# A nanobody against a putative epoxide hydrolase from Erythrobacteraceae

The binder covered two helical stretches of this putative epoxide hydrolase, one of them at the C-terminus, along with the loops beside them. The surface was largely nonpolar, with exposed backbone and a few charges around its rim. All structures and outcomes here were model predictions and may differ from what experiments would show.

Target sequence: MRKPEDVVDAMIAACNARDIESALACFDEDVFYHNVPLEPVTGHAGVRAVLEPFLGAAQEVDWVVHKSVSNGVDCVMNERTDRFLMPKGWAEMPVMGVFEVKDGKISAWRDYFDLAAAKPLLEG

Starting nanobody: EVQLVESGGGLVQTGGSLRLSCTASGSNSNLDIMGWYRQVPGTQYELVAGILTPNFLLYEDSVKGRFTISRDNAKNTLYLQMNSLKPEDTGMYYCAGRRSGGTPRSWGQGTQVTVSS

Predicted starting complex, target first:
């Protein structure tokens, strides 16, 4: 059985590869995904509607985990910088993530960030 | 190639409202990421409002609560509802958008918004 942190790491690696199908495989069918400044979404269809445009907006994706902690059972929290290569250069979004993991799948994902940090994705 | 055509600009008094429209046409006109940008003379373009994903809308701080961006995919049209207009909102407003994958933005020709005292 994979540790909760390994499931989250696999999902981030899939995002860095811009491989939406591998990323979706890390989530429970009823996953709750909340970019906290925005409205939440649920399920694989909801996650795809958010992640696919995010990953597709950039030439390269480089989500860098700075620190990660886990209770070893069902919860992971990480501090990261989500970096996106735009035509004008790298855009960086500092993010705190909270993940709940059940039966080897991410069942909830909440990202906390300053919404204004997303402007370069629309400007660059 | 995509063509973006803005409309709805004009002269309005302080406190008034305008609704800008931007219609995309031509090949590759199904743009994924779209926004409204403005430029006052002698300044750089600034984002006014944008749509990154269907549920990820972004507004410049100075327009929050006054402007609303929306999109009608069936009409291939992006809107900007501008309420409580101020003289500082005067400028040329451009619609711009792109397909996913980091492609360069396509720009409209702009529509003038002038807000008088």
């Amino acid at each position: 059985m994979r540790k909760p942190e390994d499931v989250v790491d696999a999902m981030i690696a899939a995002c860095n590869a811009r491989d939406i199908e591998s990323a979706l495989a890390c989530f429970d069918e009823d996953v709750f995904y909340h970019n906290v400044p925005l409205e939440p979404v649920t399920g694989h269809a909801g996650v795809r509607a958010v992640l696919e445009p995010f990953l597709g907006a950039a030439q390269e994706v480089d989500w860098v985990v700075h620190k990660s902690v886990s209770n070893g059972v069902d919860c992971v929290m990480n501090e990261r910088t989500d970096r996106f290569l735009m035509p004008k250069g790298w855009a960086e979004m500092p993010v705190m993530g909270v993940f709940e993991v059940k039966d080897g799948k991410i069942s909830a994902w909440r990202d906390y960030f300053d919404l204004a940090a997303a402007k370069p994705l629309l400007e660059g | 190639e995509v063509q973006l055509v803005e409309s709805g600009g004009g002269l309005v008094q302080t406190g008034g409202s305008l609704r800008l429209s931007c219609t995309a046409s031509g090949s590759n006109s199904n743009l994924d990421i779209m926004g409204w940008y403005r430029q006052v003379p002698g300044t750089q373009y600034e984002l006014v409002a944008g749509i990154l994903t269907p549920n990820f809308l972004l507004y410049e701080d100075s327009v929050k609560g006054r402007f609303t961006i929306s999109r009608d995919n069936a009409k291939n049209t992006l809107y900007l509802q501008m309420n409580s207009l101020k003289p500082e909102d005067t400028g040329m407003y451009y619609c711009a958008g792109r397909r996913s994958g980091g492609t360069p933005r396509s720009w409209g020709q702009g529509t003038q918004v002038t807000v008088s005292s």

Numbering runs sequentially along each chain and follows no antibody scheme. At the start, the binder's CDR2 lay against target L38, P53, F54 and the C-terminal helix (L115 to E123). CDR3 hydrogen-bonded to the backbone around target G56 and L122, while framework E60 formed a salt bridge with target K119. Each mutant was built on the working design, the best so far, and compared with it.

## CDR2 and the nonpolar patch

In terms of predicted binding, T53Y was a large step backward from the working design. Binder T53 had rested on target P53, and with tyrosine the complex could not be modelled reliably. The ring was probably too bulky so close to the helix.

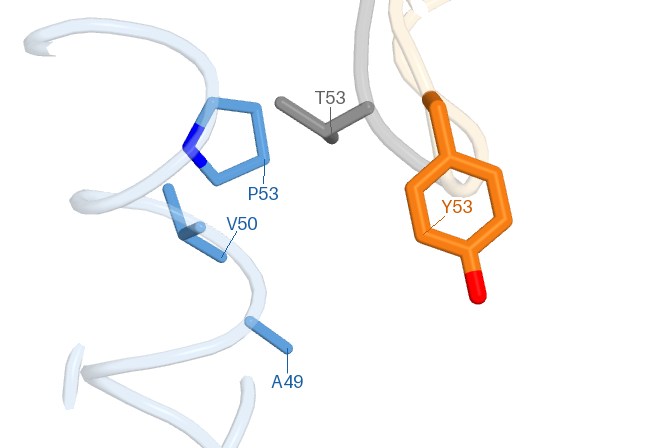
T53Y near target A49, V50 and P53, with the old side chain gray, the new one orange and target residues blue. The close-ups each come from a single predicted structure, whose polar contacts are dashed; a bond that most other predictions lack is treated as absent in the text.

With L52Y, the binder was expected to bind much less avidly. Binder L52 had nestled against target L121 and L122, and the mutant had no dependable placement. A longer, rigid side chain ending in a hydroxyl may have fitted poorly against these leucines.

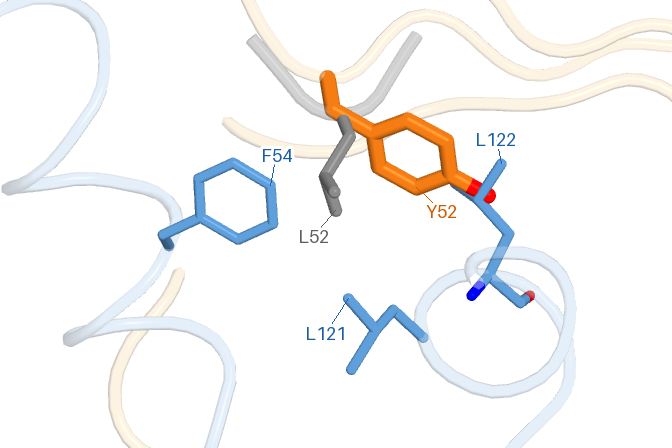
L52Y laid onto the earlier design's pose, with target F54, L121 and L122.

F56R, compared with the working design, produced far looser predicted binding. Binder F56 had sat among target L38, F54, F113, L115 and A118, whereas the arginine mutant's position was uncertain. Burying a charge among these nonpolar groups was the likely cost, so the starting sequence remained the working design.

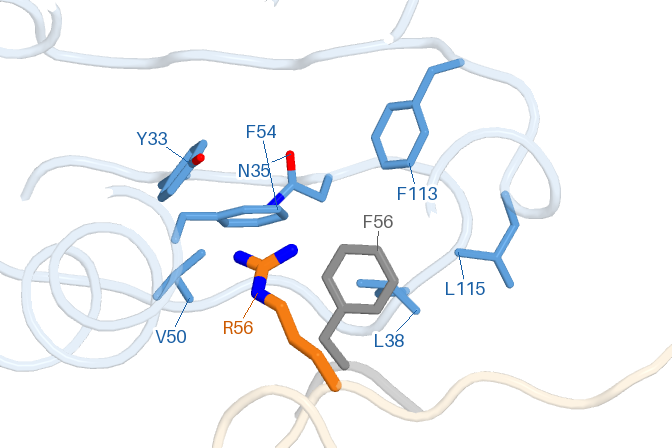
F56R laid onto the earlier design's pose, with target Y33, N35, L38, V50, F54, F113 and L115.

## CDR3 and the target backbone

The set I33Q, R98L and G101P was predicted to underperform the working design badly. In the binder, I33 of CDR1 had touched target A57, R98 had hydrogen-bonded to the backbone of target L121, and G101 had paired backbone to backbone with target G56. No credible complex emerged. Leucine lacks arginine's side-chain donors and proline has no backbone NH, but no single substitution could be blamed.

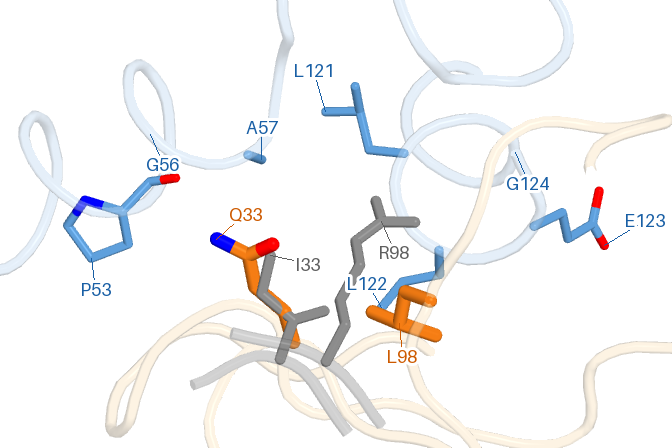
R98L and I33Q laid onto the earlier design's pose, with target P53, G56, A57 and L121 to G124.

For computed binding, G101F with R105W was a major setback. Besides the bond from binder G101 to target G56, this put at risk the bonds from binder R105 to the backbone of target L122 and E123. The mutant could not be placed with confidence, and either large ring might have crowded the site.

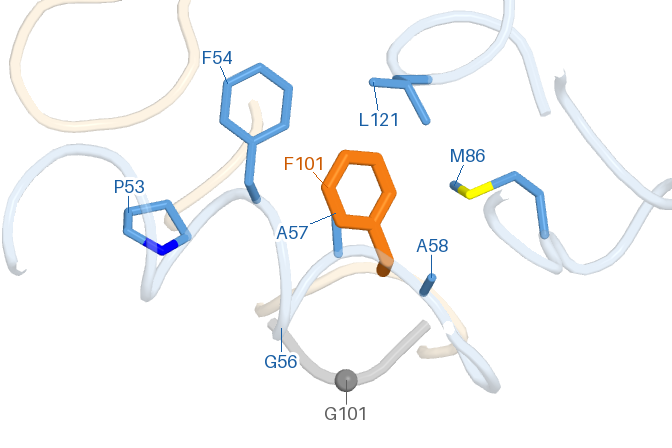
G101F laid onto the earlier design's pose, with target P53, F54, G56, A57, A58, M86 and L121.

With S100A, the binder was expected to bind about as before. Alanine touched target G56 as serine had, suggesting that the hydroxyl contributed little. The salt bridge from binder E60 to target K119 disappeared from the model without evident cost. The substitution was not kept.

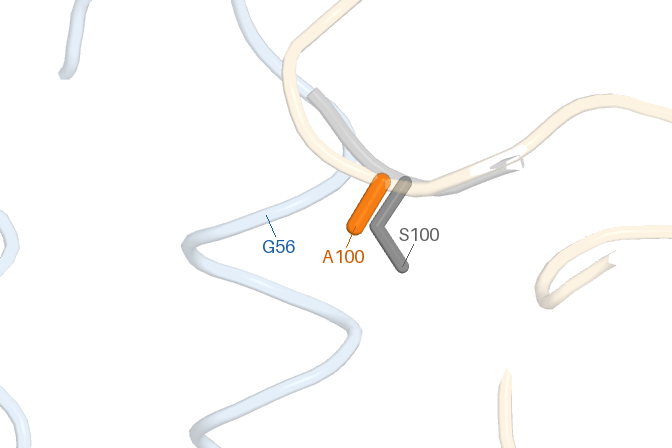
S100A beside target G56.

G101R with G102A gave much looser predicted binding than the working design. Both binder glycines had made backbone hydrogen bonds to target G56, and G102 also to target A57. The mutant found no reliable arrangement. Glycine permits close approach and unusual backbone angles, which one or both positions may have needed.

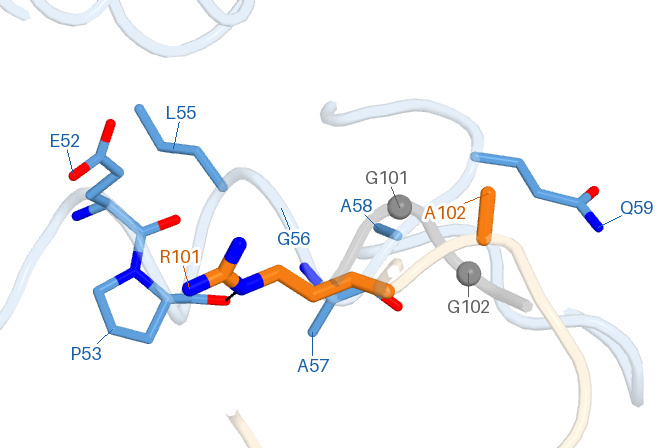
G101R and G102A with target E52, P53 and L55 to Q59.

The pair G101P and G102H also fell far short of the working design in the predictions. It replaced the same glycines and left the binding geometry unresolved. Proline may have stiffened the turn that met target G56, though its effect could not be separated from that of histidine.

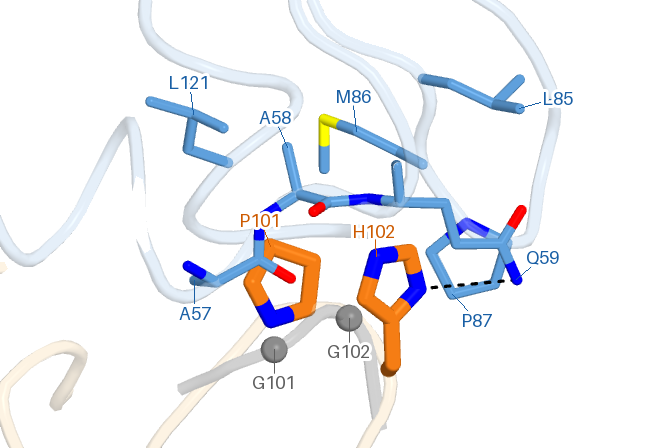
G102H and G101P with target A57 to Q59, L85 to P87 and L121.

In terms of predicted binding, R105N was an improvement. Binder R105 had bonded to the backbone of target L122 and E123 but lay near the positive charge of target K88. Asparagine only grazed L122 and E123, while binder I33 gained contact with target L122 and binder R98 gained a bond to its backbone. Relief of charge repulsion may have let the nanobody settle better. This mutant became the working design.

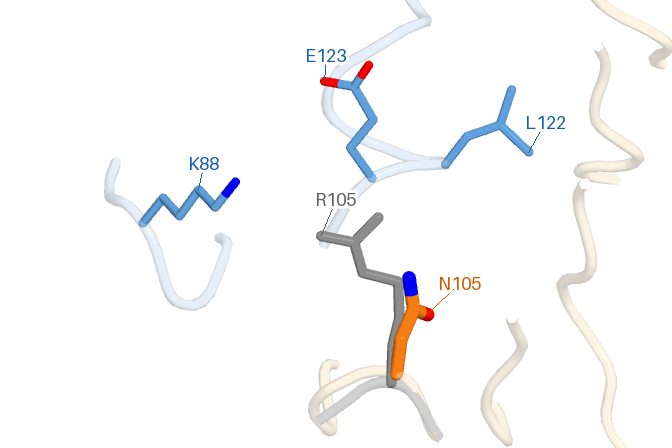
R105N with target K88, L122 and E123.

## Where CDR2 and CDR3 met the helices

With L52Y and G102Y, the binder was expected to hold the target far more weakly. Binder L52 had by then been touching target F54 as well as L121 and L122, and binder G102 had bonded to the backbone of target G56. No trustworthy complex was obtained. L52Y had been very damaging alone, so this said little about G102Y.

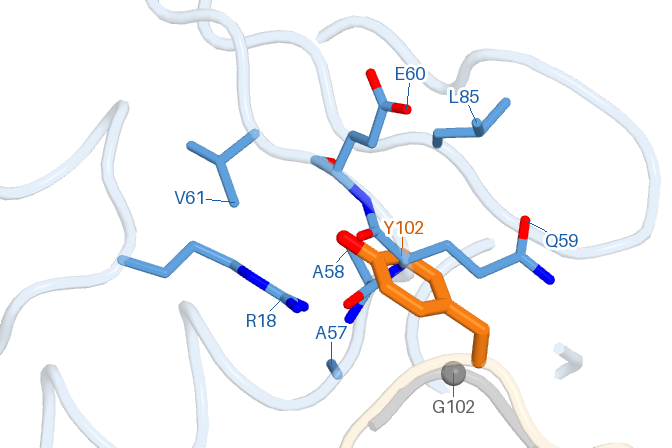
G102Y laid onto the earlier design's pose, with target R18, A57 to V61 and L85.

L52I with R98Y produced much looser computed binding. The mutant could not be positioned reliably. Isoleucine kept binder position 52 nonpolar but branched closer to the backbone, while tyrosine was unlikely to reproduce the bonds from binder R98 to target L121 and L122. Either could have been responsible.

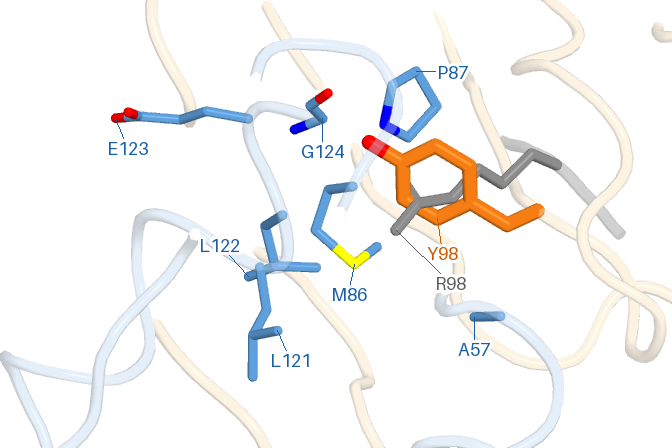
R98Y with target A57, M86, P87 and L121 to G124.

R98S alone was predicted to underperform the working design by a wide margin, again with no dependable structure. Binder R98 had reached the backbone of target L121 and L122, and serine was probably too short to do so. Arginine is well suited to donating hydrogen bonds to the carbonyls exposed at a helix's C-terminal end.

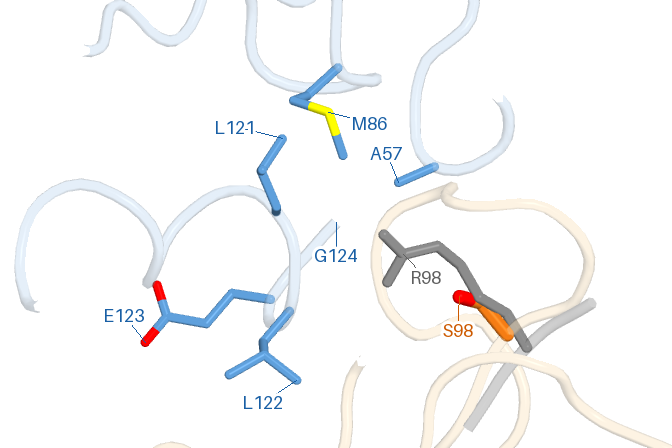
R98S laid onto the earlier design's pose, with target A57, M86 and L121 to G124.

## The rim of the site

For predicted binding, S100R was a step forward. Binder S100 had touched only target G56, and arginine extended the contact to target P53, although binder G102 lost its backbone bond to G56. Since alanine had made no difference here, the longer reach probably mattered. The substitution joined the working design.

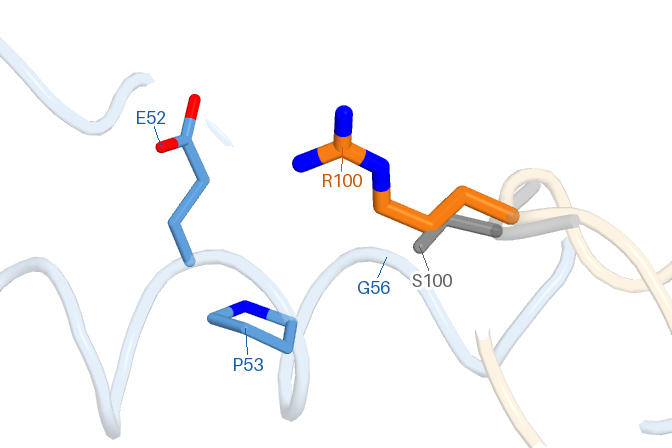
S100R with target E52, P53 and G56.

With T53G, G102V and T103L, the binder was expected to bind much more avidly. Binder T103 had hardly reached target P87, whereas leucine lay against target A58, Q59, P87 and G124, apparently filling an unused patch. V102 made no consistent contact, giving up the backbone hydrogen bond that binder G102 had by then formed with target Q59.

In CDR2, G53 only brushed target P53, but binder D32 and L52 now met that proline, and binder P54 met target A49. Removing the threonine side chain may have let the loops move closer, consistent with the result for tyrosine. The individual contributions were not separated, and all three substitutions were carried forward.

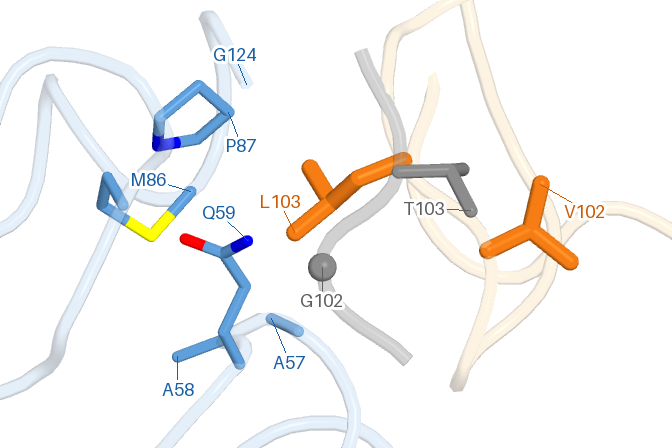
T103L and G102V with target A57 to Q59, M86, P87 and G124.

## The CDR2 tip and the CDR3 flanks

F56L with L57R produced tighter predicted binding than the working design. Binder L56 kept contact with target L38 and L115 but lost those that phenylalanine had made with target F54, A118 and L122. Binder position 57 stayed peripheral, with arginine just skimming target L115, and binder N55 gained contact with target L38. These changes did not clearly explain the gain, though position 56 remained nonpolar. Both substitutions were kept.

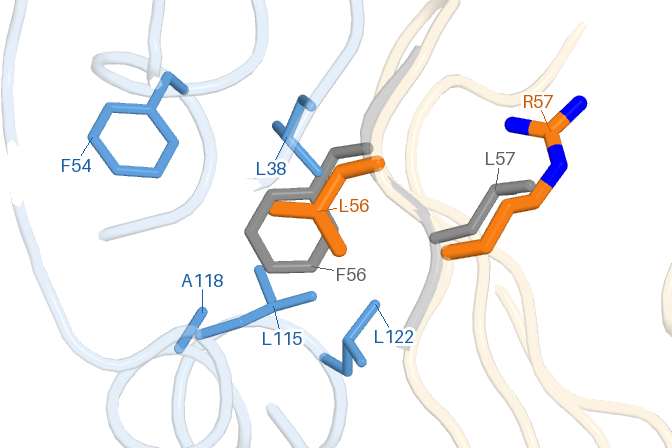
F56L and L57R with target L38, F54, L115, A118 and L122.

R98L, this time alone, was computed to perform far worse than the working design. Binder R98 had come to bridge the backbones of target A57, L121 and L122, and without it no convincing complex formed. As with serine, the likely problem was the lack of a long side chain able to donate those hydrogen bonds.

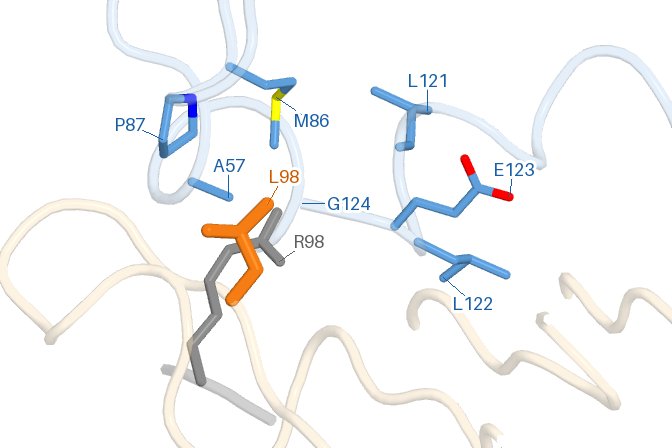
R98L with target A57, M86, P87 and L121 to G124.

In terms of predicted binding, the reversions R57L, R100S and N105R together were a step backward. Binder R100 had by then formed a salt bridge with target E52, which serine lost while still touching target P53 and G56. Binder position 57 remained marginal, and R105 bonded to the backbone of target L122 as N105 had.

Elsewhere, binder I33 lost contact with target L122, and binder Y37 with target E123. Binder R98 traded its bond to target L121 for one to G56 and leaned on A57, while binder L56 reached target F54. The decline agreed with the earlier single substitutions at 100 and 105, but did not isolate any reversion. None was kept.

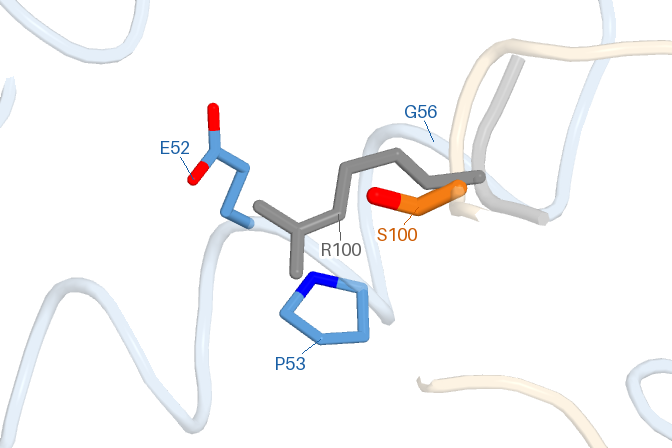
R100S with target E52, P53 and G56.

## The whole interface

The best design overall carried T53G, F56L, L57R, S100R, G102V, T103L and R105N. It was predicted to bind far better than the starting nanobody, with a confidently modelled interface.

Final nanobody: EVQLVESGGGLVQTGGSLRLSCTASGSNSNLDIMGWYRQVPGTQYELVAGILGPNLRLYEDSVKGRFTISRDNAKNTLYLQMNSLKPEDTGMYYCAGRRRGVLPNSWGQGTQVTVSS

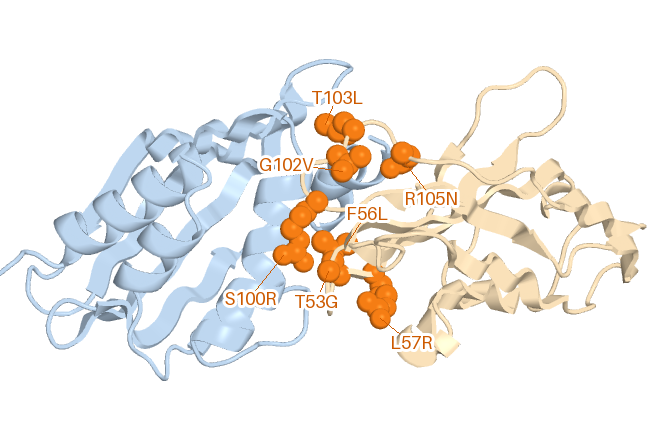
The final complex, with the target pale blue, the binder pale orange and side chains that differ from the start as orange spheres.

The predictions favored a nonpolar CDR2 core: binder L52 against target P53, F54 and L121, leucine or phenylalanine at 56 against target L38 and L115, and the unchanged L58 along the C-terminal helix. Binder position 53 appeared to need a small residue.

In CDR3, they favored R98 bonding to the backbone of target A57, L121 and L122, R100 beside target E52 and P53, and neutral N105 near target K88. The strongly improved set also placed L103 against target P87 and its neighbors. Binder G101 seemed worth keeping for its backbone bond to target G56, although it was never changed alone, while position 102 accommodated valine.

The predictions argued against tyrosine at binder position 52 or 53, a buried charge at 56, a positive charge at 105 and, most consistently, replacing R98.